# Design review: a minibinder for 2-dehydro-3-deoxy-phosphogluconate aldolase

Target, a bacterial 2-dehydro-3-deoxy-phosphogluconate aldolase: MNNPFSTFEQTGVIPVIAIDRVEDAIPLADALLEGGLPLAEITFRTAAAAEVIARIRQQRPEILVGAGTLLDAESVAIASQSGAAFGLAPGTDPRVLEAAQQQGMPFAPGIMTPSDLSLTLPFATKVAKFFPAGIIGGPSALQGISAPFSHLGIRFIPTGGIGEQTLADWLRLPMVLAVGGSWIARSEDIRAGNFRQITRNAQAARAIVAQVREASA

Starting minibinder, 69 residues: LSEAEKAQIAIEMKVFKKAVKYYEEMDKAFDEAAKNGATPEDKEKVFKALAKGFSYIREYLRRRRERKQ

This is the structural model for those sequences.
């Protein structure tokens, strides 16, 4: 069984998704599958999140589905019980990290500073979200913030303020595992039933990942 | 569930619904920042939207925790 972080590396992108109607879960999953992106981070920013995760796990198990925006231990437990294969958060909270370990949930905390990253080390963290990446200084900021820890082999998921035009810049960094972003499956496209657009966005993102990786082979 | 517990849960869900509204504003601000190249104005909009969205979710989580002690 693949760990979820190897799937992140294979796809190079993680769609970060707010979805507010459970009936959209399967059309969304199908659009991502058609786009060659069998991966979804369902954020705990809507009331539907746990049920969407459960529905996808039950009806489309070929999608690796996990939970985002896990800000306390109870949310971690709810996500785990819903069948989330991984968890992410926008920040670093040792209580959330401990809860994820207790659930056996692969988990990537969010960091913005060296102090945030230091707080993750007692948990043997190997993957962290860099958030909000495009806002707080871009690729150079990640290189600088991560440098004191480069010997630890930590890989990063830059998220926030990244789009199709800047995806390649982040992917070229050796410490970047994958890029997270909401542009692939926007809430308004989901609500409008515009799943063809989601498929096209996923296809375009995967093509950029392939081009960047071919260039560095 | 007691009537007092039901009333507290209803308050919690009202606060959570506010967080949902402001998370939509946050996503729009991130999209604008990505399109515009994260100008100083884009950054201000993003940080304001983050503050609103996470402020209400933190209030929701605090109320839920206090109800359970």
């Amino acid at each position: 069984m693949n760990n979820p972080f190897s799937t992140f590396e294979q796809t190079g992108v993680i769609p970060v998704i707010a979805i507010d109607r459970v009936e959209d879960a399967i059309p969304l999953a199908d659009a991502l599958l058609e786009g060659g992106l069998p991966l979804a981070e369902i954020t705990f920013r809507t009331a539907a999140a746990a049920e969407v995760i459960a529905r996808i796990r039950q009806q489309r198990p070929e999608i690796l589905v996990g939970a985002g925006t896990l800000l306390d231990a109870e949310s971690v437990a709810i996500a785990s019980q819903s069948g989330a294969a991984f968890g992410l958060a926008p920040g670093t909270d040792p209580r959330v990290l401990e809860a994820a370990q207790q659930q056996g949930m692969p988990f990537a905390p969010g960091i913005m500073t060296p102090s945030d990253l230091s707080l993750t080390l007692p948990f043997a963290t190997k993957v962290a979200k860099f958030f909000p990446a495009g806002i707080i200084g871009g690729p150079s900021a990640l290189q600088g913030i991560s440098a004191p820890f480069s010997h630890l082999g930590i890989r990063f998921i830059p998220t926030g303020g990244i789009g199709e035009q800047t995806l390649a810049d982040w992917l070229r960094l050796p410490m970047v595992l994958a890029v997270g972003g909401s542009w692939i499956a926007r809430s308004e496209d989901i609500r409008a039933g515009n799943f063809r657009q989601i498929t096209r966005n996923a296809q375009a993102a995967r093509a950029i990942v392939a081009q960047v990786r071919e260039a560095s082979a | 569930l007691s009537e007092a517990e039901k009333a507290q849960i209803a308050i919690e869900m009202k606060v959570f619904k506010k967080a949902v509204k402001y998370y939509e504003e946050m996503d729009k601000a991130f999209d604008e920042a990505a399109k515009n190249g994260a100008t100083p104005e884009d950054k201000e909009k993003v940080f304001k939207a983050l503050a609103k969205g996470f402020s209400y979710i933190r209030e929701y989580l605090r109320r839920r925790r206090e109800r359970k002690q």

The site was formed by loops and neighboring helices of the target. Phe131, Pro132 and Ile135 made a hydrophobic patch beside Gly160 and Gly161. A more polar region included Asp20, the loop from Arg45 to Ala47, Ser182, Arg186 and Arg191, while Leu71 led to an acidic edge at Asp72 and Glu74. The starting binder laid its first helix along the polar region and ran its second past Leu71 to the acidic edge, with both helices meeting the hydrophobic patch.

All structures here were modeled, so every effect on binding is a prediction and not a measurement. Each mutant carried a single swap and was compared with the incumbent, the best design up to that point.

## The hydrophobic patch, glycine loop and acidic edge

The first swap was F30Y, and its predicted effect was negative. Binder Phe30, on the first helix, had nestled against target Phe131, Pro132, Ile135, Gly160 and Gly161. With tyrosine there, the binder could not be placed reliably on the target. Tyrosine keeps the ring but adds a hydroxyl, which may have lacked room or a hydrogen-bond partner in this largely nonpolar spot.

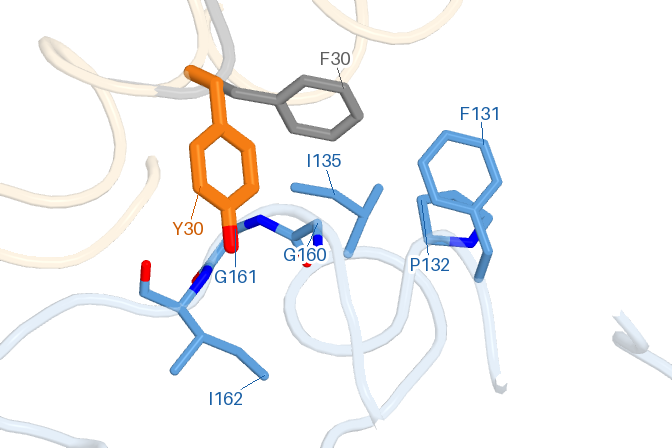
F30Y is overlaid on the earlier design's pose, with the old side chain gray, the new one orange, and target residues including Phe131, Pro132 and Ile135 blue. The close-ups each come from a single predicted structure, whose polar contacts are dashed; the discussion ignores those that don't recur across predictions.

R64N, near the end of the second helix, underperformed in silico. Binder Arg64 had formed salt bridges with target Asp72 and Glu74, rested against Glu74 and hydrogen-bonded to Ser75. The mutant gave no dependable bound model. Asparagine is neutral and much shorter, so it probably could neither span these residues nor complement their negative charge.

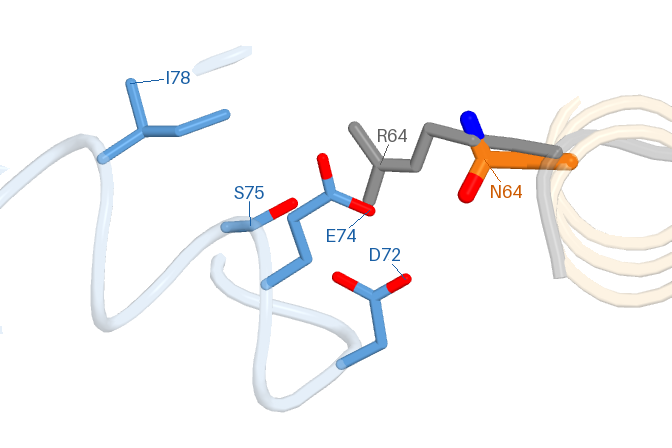
R64N is superimposed on the earlier pose beside target Asp72, Glu74 and Ser75.

The calculation disfavored A34M, on the first helix. Binder Ala34 had only grazed the target loop of Gly161, Ile162 and Gly163, and the placement of the methionine mutant was uncertain. A light contact does not always mean there is a cavity to fill. The helix may have passed too close to the loop's backbone to admit a long side chain.

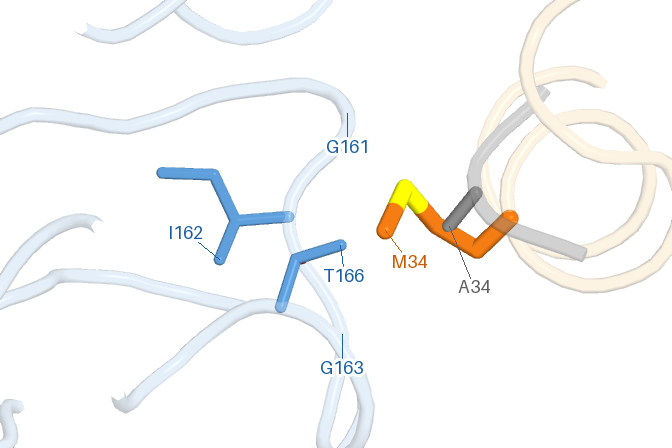
A34M is laid onto the earlier pose near target Gly161, Ile162 and Gly163.

F30N also had a negative predicted effect, leaving the starting design as the incumbent. It removed the binder ring that had bridged the target's hydrophobic patch and glycine loop, and no trustworthy arrangement of the complex emerged. A small polar amide offers little to such a surface. Taken with F30Y, the result suggested that this position needed both the shape and the nonpolar character of phenylalanine.

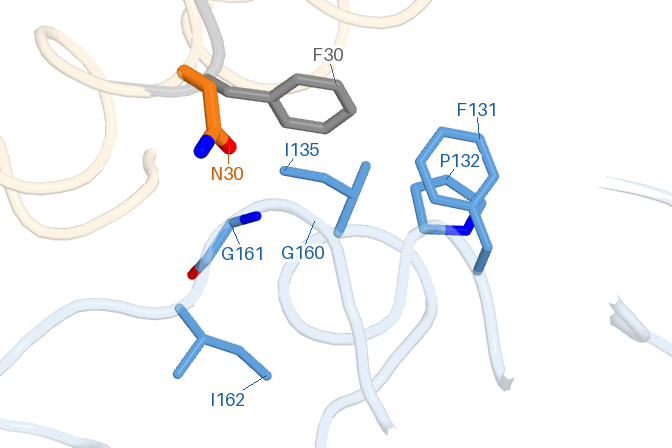
F30N is shown on the earlier pose among target Phe131, Pro132, Ile135, Gly160 and Gly161.

## Around target Leu71 and the Arg45 loop

F54E, on the second helix, was strongly favored by the calculation and became the incumbent. Binder Phe54 had leaned on target Leu71 and Pro90, whereas Glu54 only brushed Leu71. Elsewhere, binder Phe47 gained contact with target Pro132 and binder Arg58 with target Leu71, while binder Arg64 lost its salt bridge to target Asp72.

The glutamate made no salt bridge to the target, and its own contacts did not explain so large a gain. One possibility is that the bulky ring had hindered the seating of the helix, so that removing it let other residues settle.

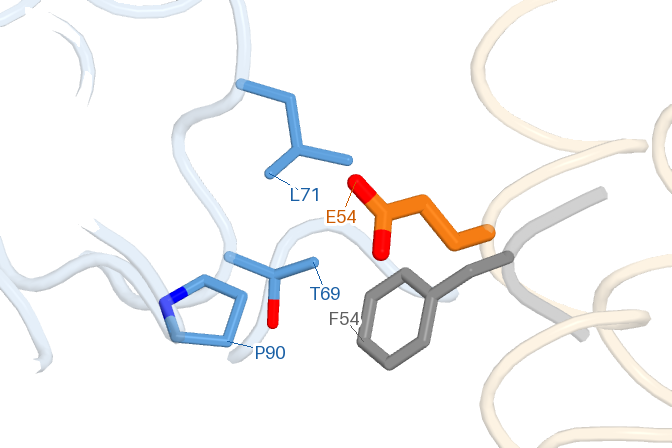
F54E is shown with target Thr69, Leu71 and Pro90.

Added to that design, V20Q outperformed it by a wide margin in silico and was carried forward. Binder Val20, on the first helix, had scarcely reached target Arg45. Gln20 hydrogen-bonded to the target's Asp20 and lay against its Thr46, although the contact between binder Arg58 and target Leu71 disappeared. Glutamine's extra length and amide tip probably suited a polar surface that valine could not engage.

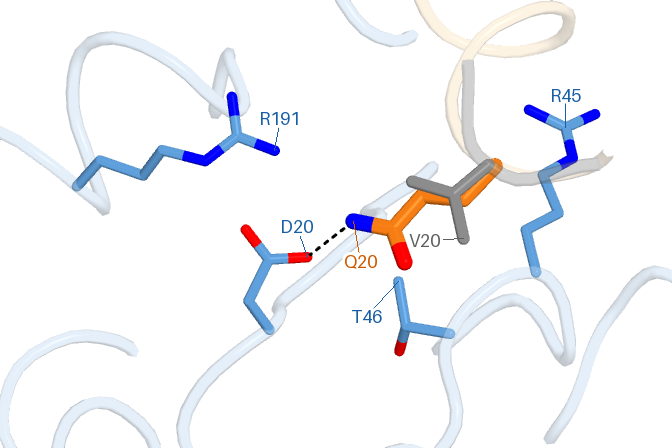
Binder swap V20Q appears beside target Asp20, Arg45, Thr46 and Arg191.

For F16L, a turn earlier on the same helix, the predicted effect was positive, and the swap joined F54E and V20Q in the incumbent. Binder Phe16 had by then been resting on target Arg45, Thr46 and Ala47, and Leu16 met the same residues. The smaller side chain may have fitted the loop more comfortably, but the contacts alone did not account for the gain.

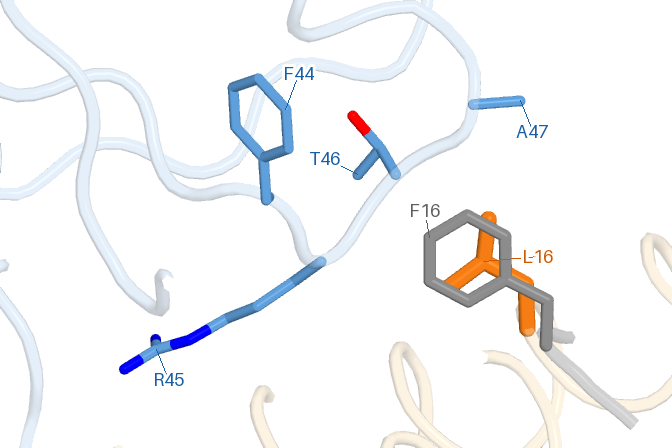
F16L is drawn against target Phe44, Arg45, Thr46 and Ala47.

L61F, on the second helix, was neutral in the calculation and was not kept. Binder Leu61 had touched target Leu71 and Asp72, while Phe61 lay over Asp72, Glu74 and Ser75. Binder Phe47 reached target Met112, and binder Arg58 met target Leu71 and hydrogen-bonded to its backbone. In exchange, binder Leu16, Asp27 and Arg64 lost their respective links to target Arg45, Ser182 and Asp72. The gains and losses appeared to cancel.

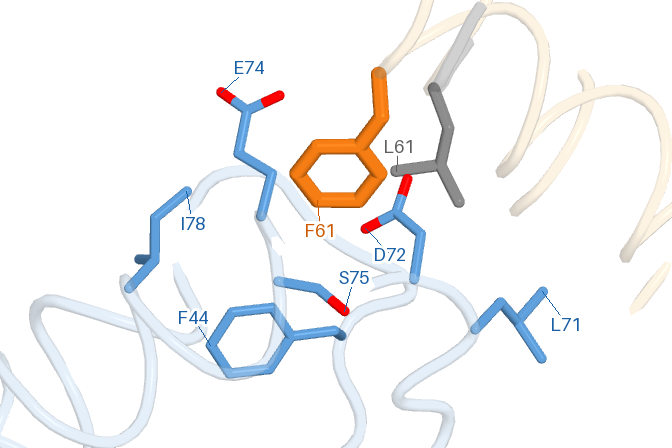
L61F is shown near target Leu71, Asp72, Glu74 and Ser75.

Q20I underperformed the incumbent by a large margin in silico. Binder Ile20 still touched target Thr46 but could not make the hydrogen bond to target Asp20. New contacts arose from binder Met13, Phe47 and Ile57 to target Ala47, Met112 and Arg45, respectively, while those from binder Leu16, Asp27 and Leu61 to target Arg45, Ser182 and Leu71 vanished. Valine and isoleucine, both nonpolar and branched near the backbone, each fared far worse than glutamine. That pointed to the hydrogen bond, though glutamine's greater ease in a helix may have contributed.

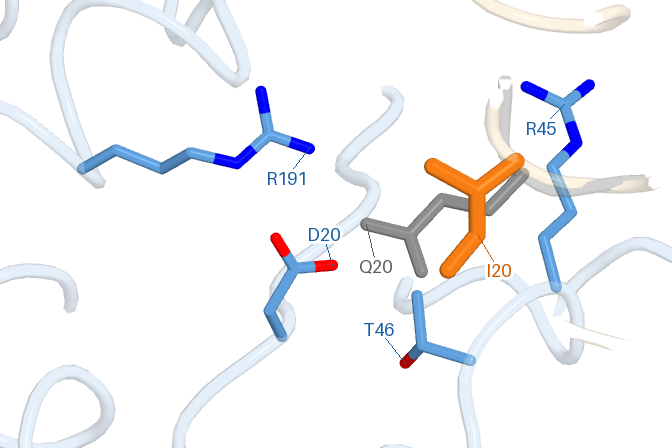
Binder swap Q20I is pictured with target Asp20, Arg45, Thr46 and Arg191.

## Around target Ile135, Ser182 and Arg186

V46I made no appreciable difference to the prediction, and the incumbent stood. On the binder's second helix, Val46 and Ile46 both sat against target Ile135, and the mutant also brought binder Arg58 onto target Leu71. This part of the hydrophobic patch seemed to have room for an extra carbon without rewarding it.

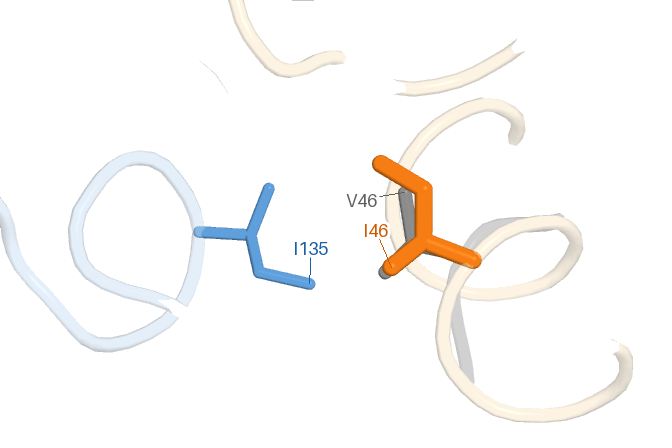
Binder swap V46I is shown next to target Ile135.

The D31E mutant, altered on the first helix, came out level with the incumbent in silico and was set aside. Binder Asp31 had formed a salt bridge with target Arg186. Glu31 preserved it and added some packing against the same arginine. The charge pairing probably mattered more than the length of the acid supplying it.

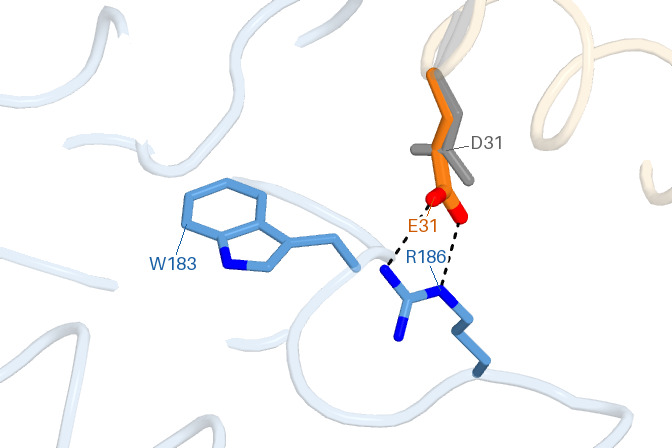
D31E appears with target Trp183 and Arg186.

The calculation neither favored nor disfavored A33T, so alanine stayed. Binder Ala33, on the first helix, had made only glancing contact with target Ile135, whereas Thr33 pressed on Ile135 and Gly161. Binder Arg58 also gained target Leu71, but binder Phe30 lost its contact with Ile135. Threonine may simply have taken over surface that its neighbor had already covered.

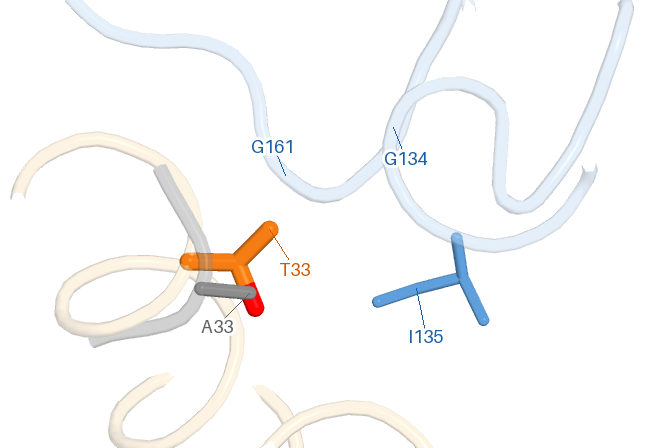
A33T is drawn beside target Gly134, Ile135 and Gly161.

The predicted effect of D27Q, again on the first helix, was negative. Binder Asp27 and Gln27 both hydrogen-bonded to target Ser182, but in the mutant, binder Met26 and Phe30 came away from target Phe131 and binder Arg64 lost its bridge to target Asp72. New contacts from binder Phe47 to target Met112 and from binder Arg58 to target Leu71 did not compensate.

Keeping the hydrogen bond with a longer side chain may have nudged the helix off the hydrophobic patch. Losing the charge could also have mattered, since Asp27 had paired with target Arg45 in the starting design.

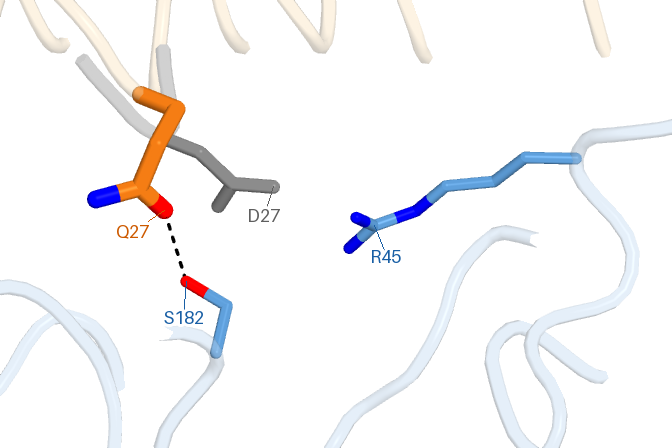
D27Q is shown with target Arg45 and Ser182.

## The acidic edge, Arg45 and the periphery

L61P was heavily disfavored by the calculation. Binder Leu61 had rested on target Leu71 and Asp72, and the proline mutant had no convincing bound position. Proline lacks the backbone hydrogen-bond donor that a helix relies on. It probably distorted the stretch that presented binder Arg64, Arg65 and Lys68 to the acidic edge.

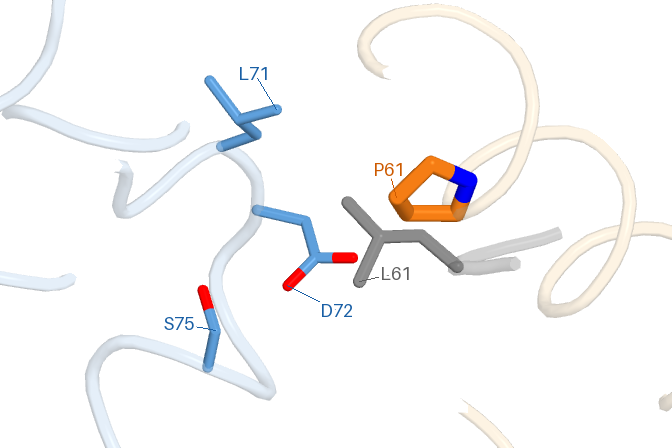
L61P is pictured near target Leu71, Asp72 and Ser75.

With Y23R, on the first helix, the predicted effect was strongly negative. Binder Tyr23 had lain against target Arg45, and the mutant complex could not be modeled with any assurance. An aromatic ring is a good partner for arginine's flat, charged end. The swap likely both removed that packing and brought two positive charges together.

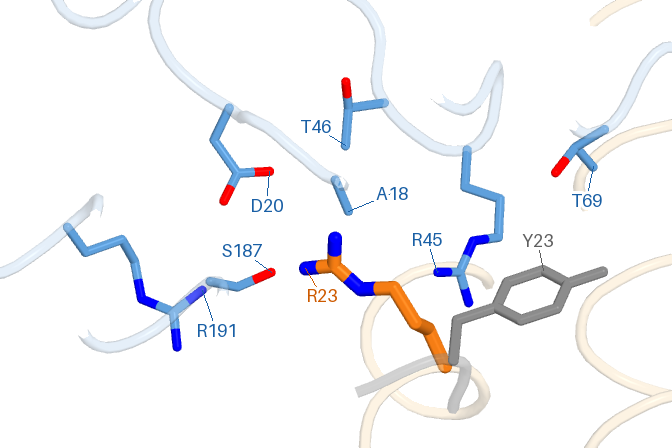
Y23R is shown among target residues including Asp20, Arg45, Thr46 and Arg191.

L61Y performed about as well as the incumbent in silico and did not replace it. Like phenylalanine, binder Tyr61 left target Leu71 and covered Asp72, Glu74 and Ser75. Binder Phe47 again gained target Met112, while binder Leu16, Asp27 and Arg64 lost their respective links to target Arg45, Ser182 and Asp72. The tolerance for three different bulky side chains supported the idea that proline's cost came from the backbone.

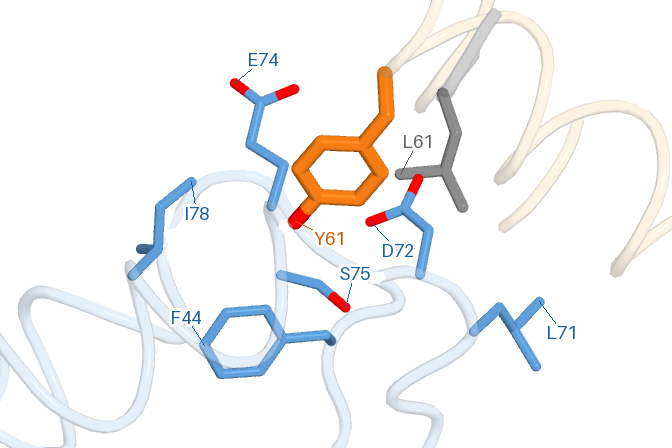
L61Y appears beside target Leu71, Asp72, Glu74 and Ser75.

Q8E left the prediction essentially unchanged and was not adopted. Early in the binder's first helix, neither Gln8 nor Glu8 held a lasting contact with the target. The added charge was presumably too far from the interface to matter.

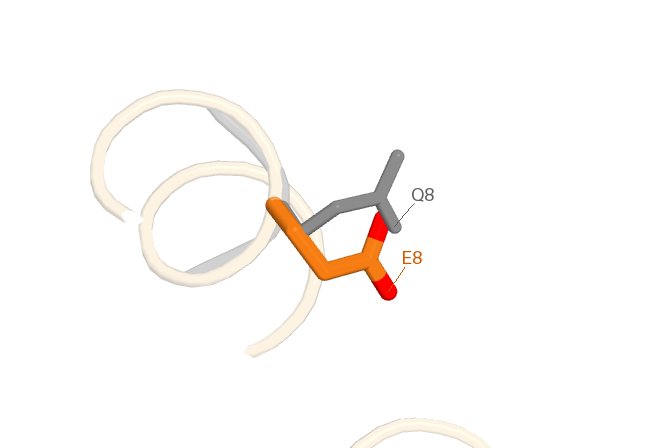
Q8E is shown with no target residue close enough to be drawn.

## The interface as a whole

The best design overall carried F54E, V20Q and F16L. It far outperformed the starting design in silico, and its interface was modeled with confidence.

Final sequence: LSEAEKAQIAIEMKVLKKAQKYYEEMDKAFDEAAKNGATPEDKEKVFKALAKGESYIREYLRRRRERKQ

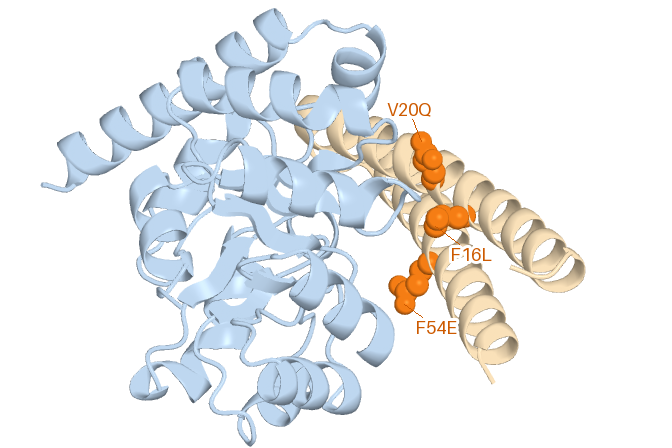
The whole final complex shows the target in pale blue and the binder in pale orange, with the side chains changed by F16L, V20Q and F54E as orange spheres.

The predictions favored a nonpolar cluster over the target's Phe131, Pro132 and Ile135, centered on binder Phe30 and supported by Met26, Val46, Phe47 and Leu50. Isoleucine served equally well at position 46. Along the target's Arg45 loop, they preferred leucine to phenylalanine at binder position 16, tyrosine to arginine at 23, and a glutamine at 20 that could hydrogen-bond to target Asp20.

Around that cluster, the favored design matched the target's polar groups and charges. Binder Asp27 met target Ser182, binder Glu24 paired with target Arg191, and either acid at binder position 31 paired with target Arg186. Binder Arg64, Arg65 and Lys68 faced the acidic edge, although only Arg64 among them was varied. Nearby, binder position 61 accepted leucine or an aromatic ring, while position 54 did far better with glutamate than with phenylalanine.

In the binder, the predictions argued against tyrosine or asparagine at 30, a long side chain at 34, branched nonpolar residues at 20, positive charge at 23, glutamine at 27, a short neutral residue at 64 and proline at 61. Extra packing at 31 or 33 brought no computed benefit, so an added contact was not in itself a reason to expect tighter binding.